# Designing a minibinder for the thioesterase YigI

Target, the bacterial medium/long-chain acyl-CoA thioesterase YigI: MSDLGRRVLAAQPFSDLLGAELTVFEPGRAELRLPLRPQLRQQFGVAHGGVLSYLADNTLTFAGGSVLGPSVLTSEYKISYLEPAVGDVLIARGSVLHVGRRQAVCRCHIFDVKDERETLCATAMGTIRAVSEPATANTSDGDTPAGDTPE

Starting binder, 65 residues: NYEEDLEKFFDEADKLIEKYINDEEKFLKALDELSEKYLKEASKRYRPETVEFWRMRLEYFRKNQ

A model of the two together, with the target as the first chain:
């Protein structure tokens, strides 16, 4: 695996804040690892649902990006929270189910790791879309249409 | 631009699928040649990071043929 995915992840301020690590990034597959630090747990020590949602969203986006290119956004996803995550590490495994010219349907399974045992704690499916000319960012050649007419 | 160049690749690849529908060996050889052509041109026009994403996309396409 090249450093490409790790550099993309390192450029994400929120991922850096949470401490996410990209452990697999290859055509059609991506995996993120997230140590469950105390700051990522809700008041009873279970992983915060927002952390699980972040992990699903970003893993789906990396999986889609592996087959669509560098400029992608999550269009939609659904997550199902299956079991409380009380372990030490979350592992999110993302894969592409279908790829078109400008979108991919991806799946993510999130596992809670405790005592070297994995328990499926969440699952998600979503649509990732290629974006050619985002309104606020240039990620490729900088060719941005400016067809707006001010009054 | 990146999306337009990628679309050109897939349009040509679709033609190879039709042309070599009964000869997988010739198809894969032609596809590899097409891929090398487009990757070489991409490396002249785009940053190395972008070319790496191109390579991943083309590899995925090849693996799923």

The binder's third helix initially lies across a largely nonpolar target surface that includes Leu4, Phe25, Pro27, Val67, Pro70, Val96 and Val99. Acidic side chains on its first helix face the target's Arg101 and Arg102.

All structures and binding effects described here come from a prediction model, and none from an experiment. Each design mutates the parent sequence, the best binder up to that point, and is compared with it.

## 1. Arg47

What does serine in place of Arg47 do to the binder?

It is predicted to be tolerated, leaving the parent sequence unchanged. The loop arginine only grazes target Thr139, and serine only grazes target Ser140, so little seems to be at stake.

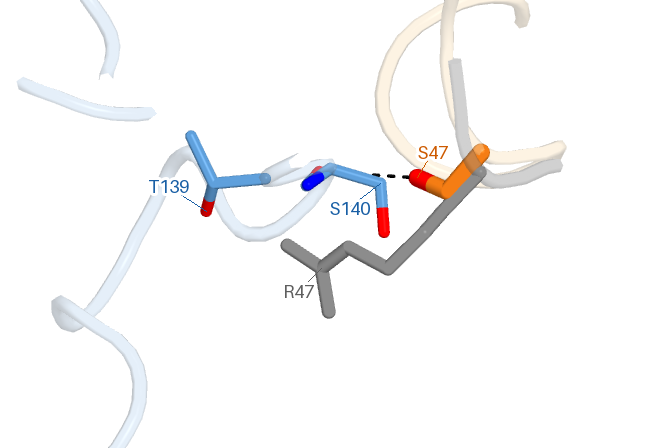
Serine (orange) in place of Arg47 (gray), with target Thr139 and Ser140 (blue). The close-ups each come from a single predicted structure, whose polar contacts are dashed; a bond that most other predictions lack is treated as absent in the text.

## 2. Glu59 and Tyr60

How does helix 3 take tryptophan in place of Glu59 and glutamine in place of Tyr60?

The pair is predicted to be severely damaging and is dropped. Glu59 rests on target Pro27, while Tyr60 covers target Pro27, Gly28, Val67, Val96 and Val99. The mutant cannot be placed reliably. Polar glutamine probably suits that patch poorly, though tryptophan may contribute.

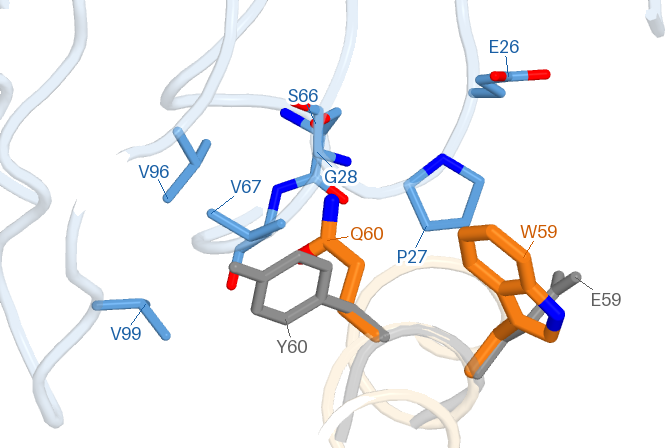
Tryptophan and glutamine in place of Glu59 and Tyr60, overlaid on the parent's pose near target Pro27, Val67, Val96 and Val99.

## 3. Glu52 and Glu59

What follows from asparagine in place of Glu52 and aspartate in place of Glu59?

This design is less likely to bind, by the model, and is set aside. The glutamates lie against target Leu4 and Pro27, respectively. Shorter side chains may not reach, but there is no dependable structure to check.

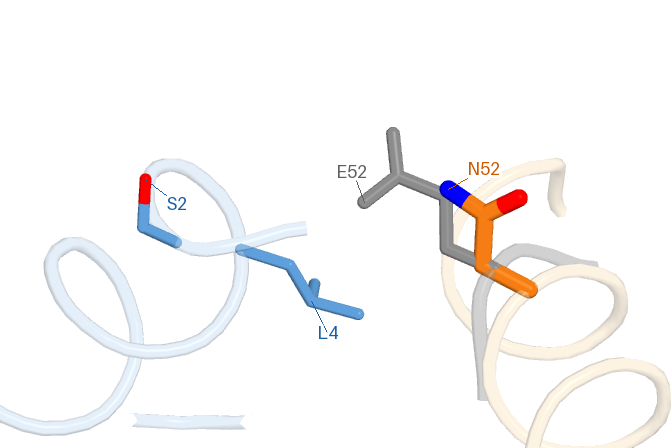
Asparagine in place of Glu52, with target Ser2 and Leu4.

## 4. Glu7

Does leucine in place of Glu7 matter in helix 1?

The prediction is essentially unchanged, so the parent sequence stays. Leucine still touches target Arg101 but cannot form glutamate's salt bridge. The binder shifts, and its Asp11 also loses a bridge to that arginine, while its Glu3 gains one to target Arg102, perhaps compensating.

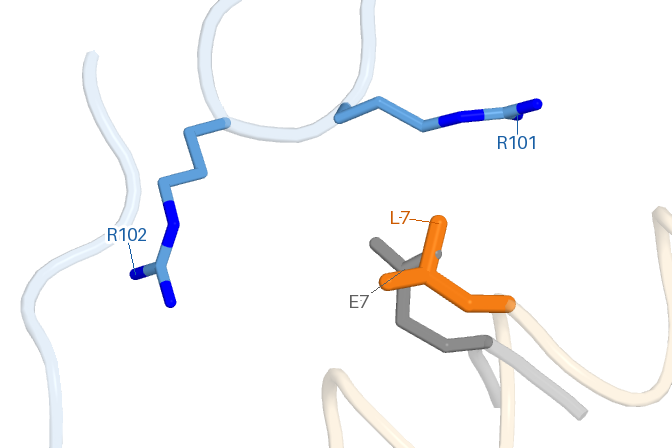
Leucine in place of Glu7, with target Arg101 and Arg102.

## 5. Asp11 and Tyr60

What about threonine in place of Asp11 with alanine in place of Tyr60?

Binding becomes far less likely, by the model, and neither is kept. Threonine lacks the charge for Asp11's salt bridge to target Arg101, and alanine lacks the ring that covers the target's valines. Either loss could explain why no credible complex emerges.

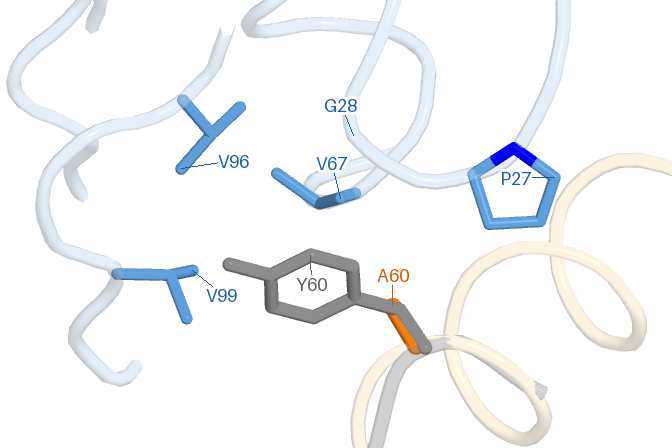
Alanine in place of Tyr60, overlaid on the parent's pose near target Pro27, Val67, Val96 and Val99.

## 6. Met56

How does arginine in place of Met56 fare?

It is predicted to be highly damaging and is discarded. Methionine, on helix 3, nestles against target Phe25, Glu26, Pro27 and Ser66, whereas the mutant has no clear placement. Despite the nearby glutamate, this spot appears to prefer a nonpolar side chain.

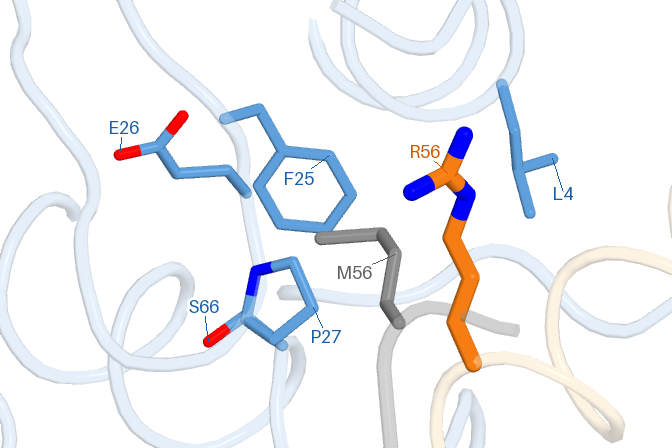
Arginine in place of Met56, with target Phe25, Glu26, Pro27 and Ser66.

## 7. Trp54

What is the effect of methionine in place of Trp54?

The mutation is predicted to be advantageous, and this design becomes the parent sequence. Neither side chain at this helix 3 position keeps contact with the target, but binder Lys63 gains a hydrogen bond to the backbone of target Pro27. The benefit may be indirect, through how the helix settles.

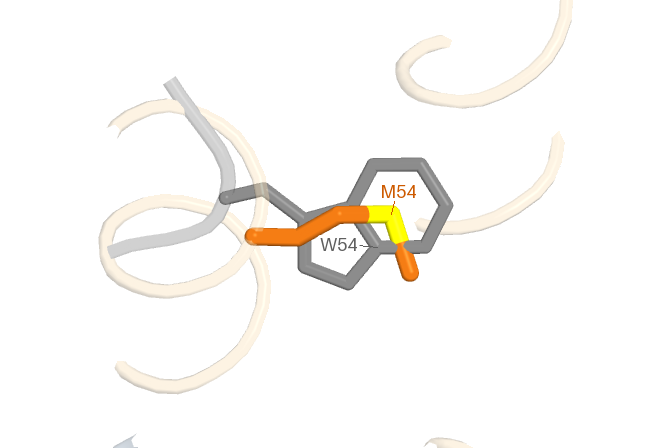
Methionine in place of Trp54, with no target residue close enough to draw.

## 8. Glu49

What happens with lysine in place of Glu49?

The model makes this design much less likely to bind, and it is dropped. In the parent, this helix 3 glutamate touches target Leu4 and forms a salt bridge with target Arg7. Lysine plausibly repels that arginine, though the mutant's placement is uncertain.

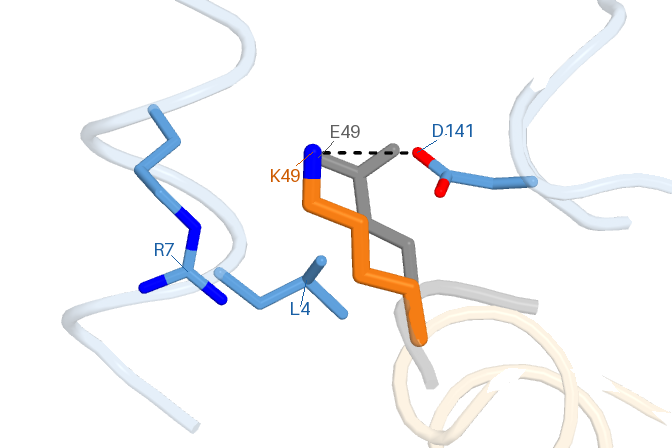
Lysine in place of Glu49, with target Leu4, Arg7 and Asp141.

## 9. Met56

With Met54 in the binder, what does arginine in place of Met56 do?

Severe damage is again predicted, and methionine stays. Its contacts with target Phe25, Glu26, Pro27 and Ser66 give way to an unreliable complex, reinforcing the inference that a bulky, charged group fits badly here.

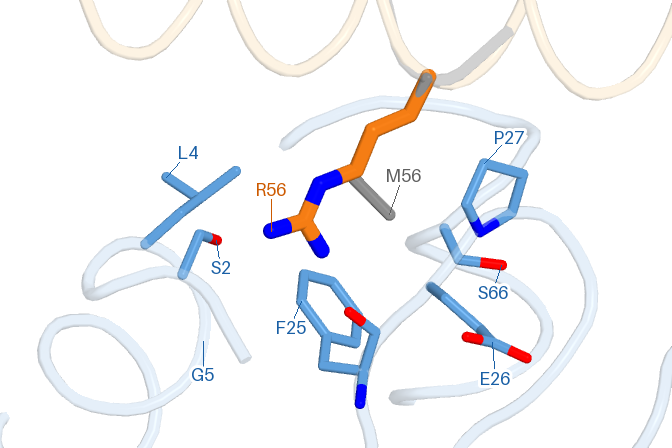
Arginine in place of Met56, overlaid on the parent's pose near target Phe25, Glu26, Pro27 and Ser66.

## 10. Arg47 and Phe53

How do serine in place of Arg47 and tyrosine in place of Phe53 perform together?

They are predicted to be tolerated, without displacing the parent sequence. Loop position 47 makes no lasting contact either way. On helix 3, tyrosine preserves phenylalanine's packing against target Leu4, Phe25, Gly65, Gly69 and Pro70, as a similar ring might. Binder Glu52 adds a hydrogen bond to target Ser2.

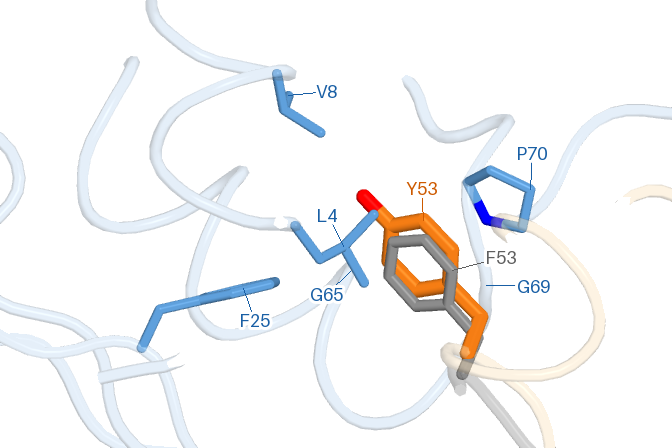
Tyrosine in place of Phe53, with target Leu4, Phe25, Gly65, Gly69 and Pro70.

## 11. Glu49 and Tyr60

What comes of aspartate in place of Glu49 and serine in place of Tyr60?

The combination is predicted to be very damaging and is not kept. No trustworthy arrangement is found. Aspartate retains the charge that pairs with target Arg7, so suspicion falls more on losing the ring over the target's valines, although neither mutation is isolated.

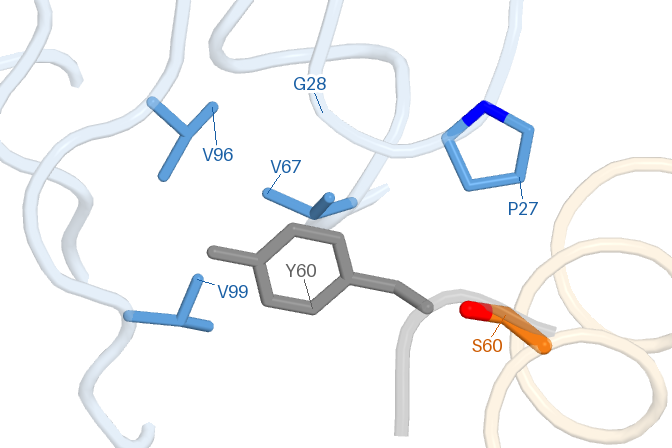
Serine in place of Tyr60, overlaid on the parent's pose near target Pro27, Val67, Val96 and Val99.

## 12. Tyr46 and Thr50

Do leucine in place of Tyr46 and glycine in place of Thr50 alter the outlook?

Binding is about as likely as before, by the model, and the parent sequence stands. Neither residue at loop position 46 holds the target, and glycine gives up only threonine's faint touch on target Pro70 and Glu133. The binder shifts, bringing its Arg47 against target Ser140.

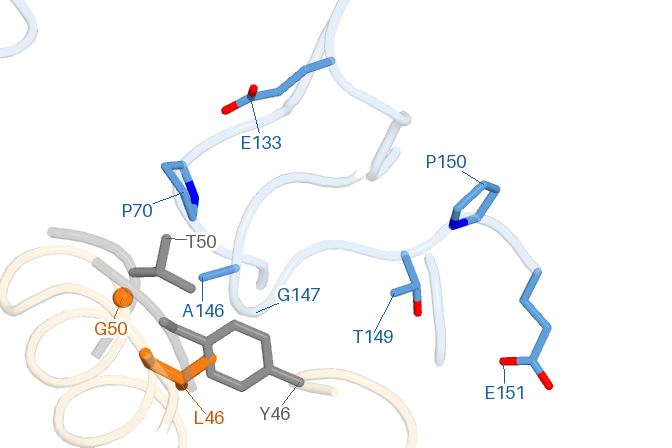
Leucine and glycine in place of Tyr46 and Thr50, with target residues including Pro70 and Glu133.

## 13. Arg57 and Glu59

How does the binder respond to histidine in place of Arg57 and tryptophan in place of Glu59?

It is far less likely to bind, by the model, so both are discarded. Arg57 lies against target Val67 and Val99 and hydrogen-bonds to the former's backbone, while Glu59 meets target Pro27. Histidine may be too short or tryptophan too bulky, but the uncertain structure cannot tell us.

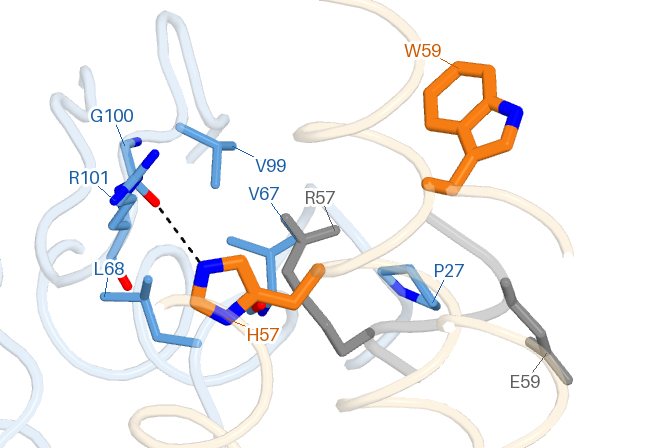
Histidine and tryptophan in place of Arg57 and Glu59, with target Pro27, Val67 and Val99.

## 14. Glu7 and Met56

What results from tyrosine in place of Glu7 and serine in place of Met56?

The model predicts heavy damage, and the design is dropped. It finds no convincing complex. Glu7 only brushes target Arg101 in this parent, so the likelier cause is small, polar serine failing to fill methionine's space beside target Phe25 and Pro27.

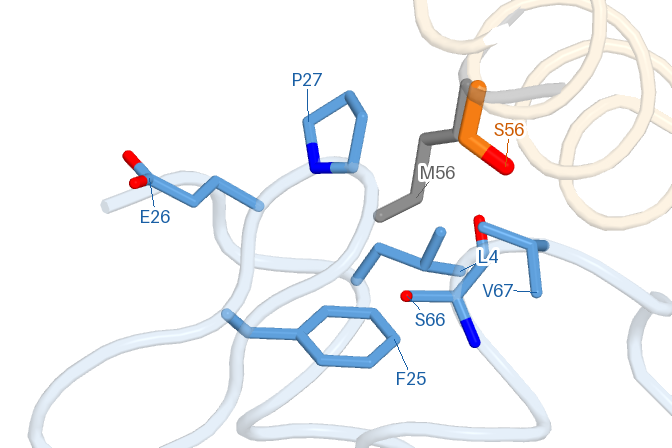
Serine in place of Met56, overlaid on the parent's pose near target Phe25, Glu26, Pro27 and Ser66.

## 15. Tyr2 and Arg57

Where do arginine in place of Tyr2 and phenylalanine in place of Arg57 lead?

Together they are predicted to be strongly damaging, and neither is retained. Tyr2, on helix 1, merely skims target Leu68 and Gly69. Phenylalanine cannot supply Arg57's hydrogen bond to target Val67, which may matter more, but without a reliable placement the cause stays open.

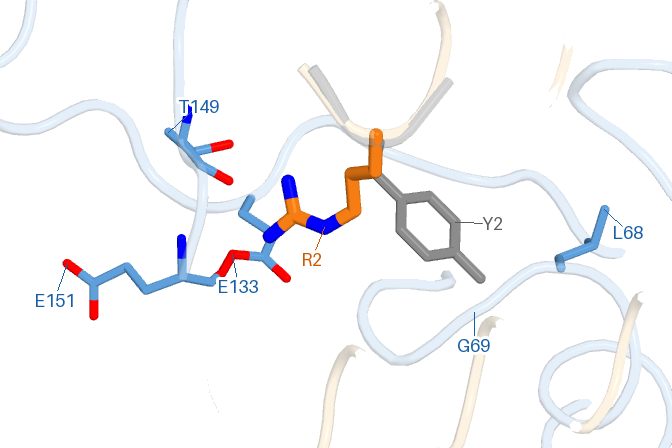
Arginine in place of Tyr2, overlaid on the parent's pose near target Leu68, Gly69 and Glu133.

## 16. Arg45 and Thr50

What do threonine in place of Arg45 and isoleucine in place of Thr50 bring?

This design is more likely to bind, by the model, and becomes the parent sequence. Position 45, on helix 2, has no stable contact before or after. Isoleucine packs against target Pro70, which Thr50 hardly reaches, plausibly a better nonpolar match.

The binder also shifts: its Glu3 and Leu6 meet target Ser132, and its Tyr46 meets target Pro70. Binder Arg57 leaves target Val99, and binder Lys63 loses its hydrogen bond. Neither mutation can take sole credit.

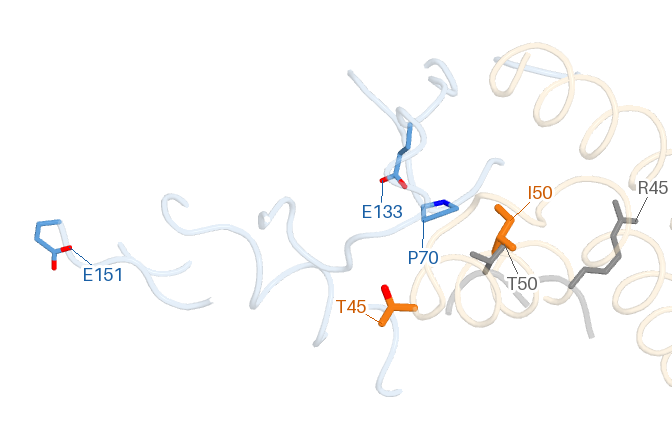
Threonine and isoleucine in place of Arg45 and Thr50, with target Pro70, Glu133 and Glu151.

## 17. Glu3 and Glu49

How do tyrosine in place of Glu3 and aspartate in place of Glu49 fare?

The pair is predicted to be advantageous and enters the parent sequence. Where Glu3 touches target Ser132, tyrosine hydrogen-bonds to the backbone of target Leu68 and lies against target Arg102, Ala130, Glu133 and Pro134. Aspartate trades packing on target Leu4 for glancing contact with it and target Arg7.

As the binder moves, its Asn1 and Thr45 reach target Glu133 and Thr136, and its Glu7 forms a salt bridge with target Arg101, while its Leu6 and Tyr46 lose contacts. Tyrosine looks the likelier contributor but is not tested alone.

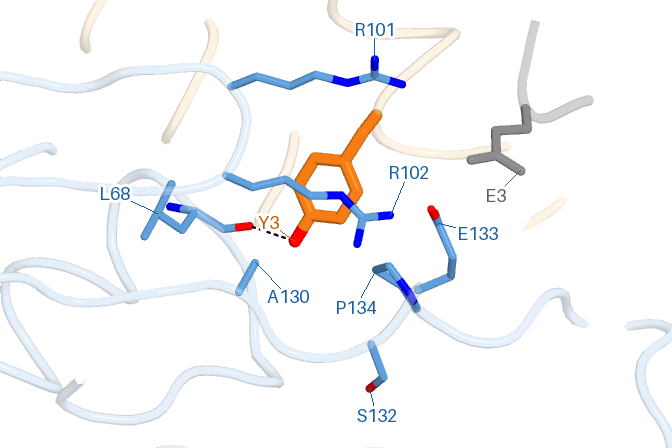
Tyrosine in place of Glu3, with the earlier binder overlaid on the new pose near target Leu68, Arg102, Ala130, Glu133 and Pro134.

## 18. Phe53

What does tyrosine in place of Phe53 do by itself in this parent sequence?

Here it is predicted to be damaging, so phenylalanine stays. The ring keeps the same target neighbors, but the binder shifts. Its Tyr3 loses the hydrogen bond to target Leu68, and its Asn1 and Thr45 lose packing. New salt bridges from binder Asp11 and Asp49 to target Arg101 and Arg7 apparently do not compensate. Given design 10, the hydroxyl's cost seems to depend on the surrounding sequence.

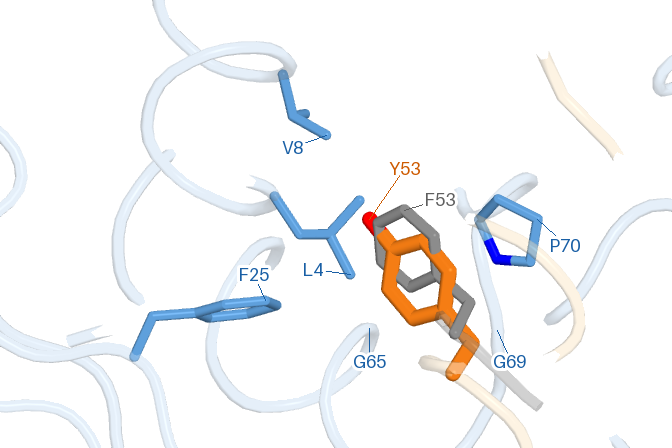
Tyrosine in place of Phe53, with target Leu4, Val8, Phe25 and Pro70.

## 19. Phe10 and Phe53

What if methionine in place of Phe10 accompanies tyrosine in place of Phe53?

Binding is less likely, by the model, and the parent sequence is retained. Phe10, on helix 1, has no persistent contact, and methionine only grazes target Leu68, Gly69 and Arg101. Tyrosine keeps the ring's contacts, but the binder shifts, gaining salt bridges to target Arg101 and Arg102 while its first three residues lose interactions, including Tyr3's hydrogen bond. Those losses may again outweigh the gains.

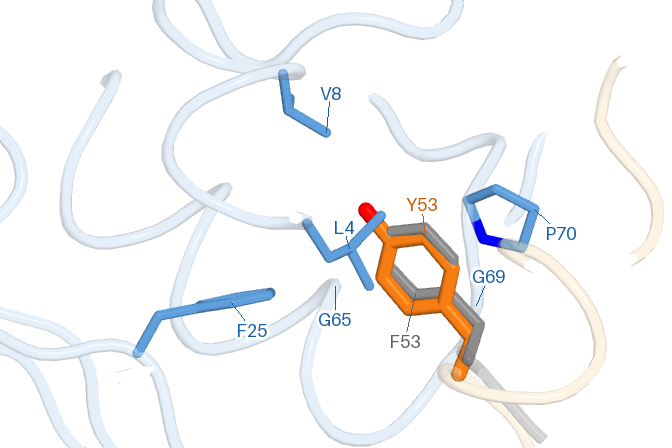
Tyrosine in place of Phe53, with target Leu4, Phe25, Gly65, Gly69 and Pro70.

## The resulting binder

Design 17 is the best overall, and far more likely to bind than the start, by the model. It carries Tyr3, Thr45, Asp49, Ile50 and Met54, and its interface is predicted with confidence.

Final sequence: NYYEDLEKFFDEADKLIEKYINDEEKFLKALDELSEKYLKEASKTYRPDIVEFMRMRLEYFRKNQ

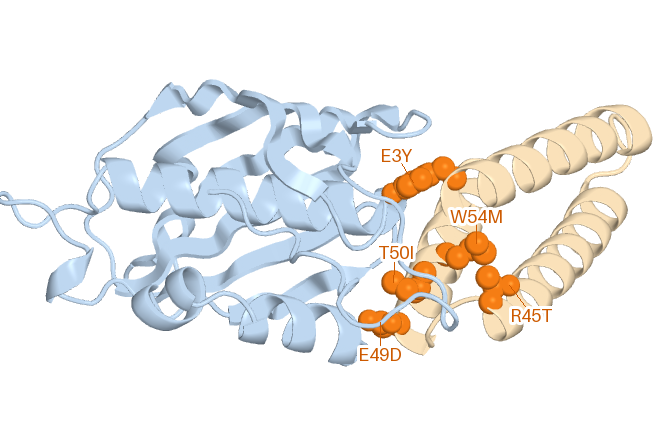
The final complex, with the target pale blue, the binder pale orange and side chains that differ from the start as orange spheres.

## What this target wants

The predictions favor an interface centered on binder helix 3: phenylalanine at 53 against target Leu4, Phe25 and Pro70, flexible nonpolar methionine at 56 beside target Phe25 and Pro27, and tyrosine at 60 over the target's valines. They also favor keeping the binder's long Arg57, Glu52 and Glu59 alongside, though these and Tyr60 are only mutated in pairs.

At the edges, the favored binder has nonpolar isoleucine at 50 against target Pro70, an acidic residue at 49 near target Arg7, and tyrosine at 3, offering both a ring and a hydrogen bond to target Leu68. Methionine is preferred to tryptophan at 54, even without direct contact.

The predictions argue against lysine at 49, arginine or serine at 56, small or nonaromatic polar residues at 60, and tyrosine at 53 in the final setting. Extra salt bridges to the target's arginines appear to be no substitute for close packing and backbone hydrogen bonds.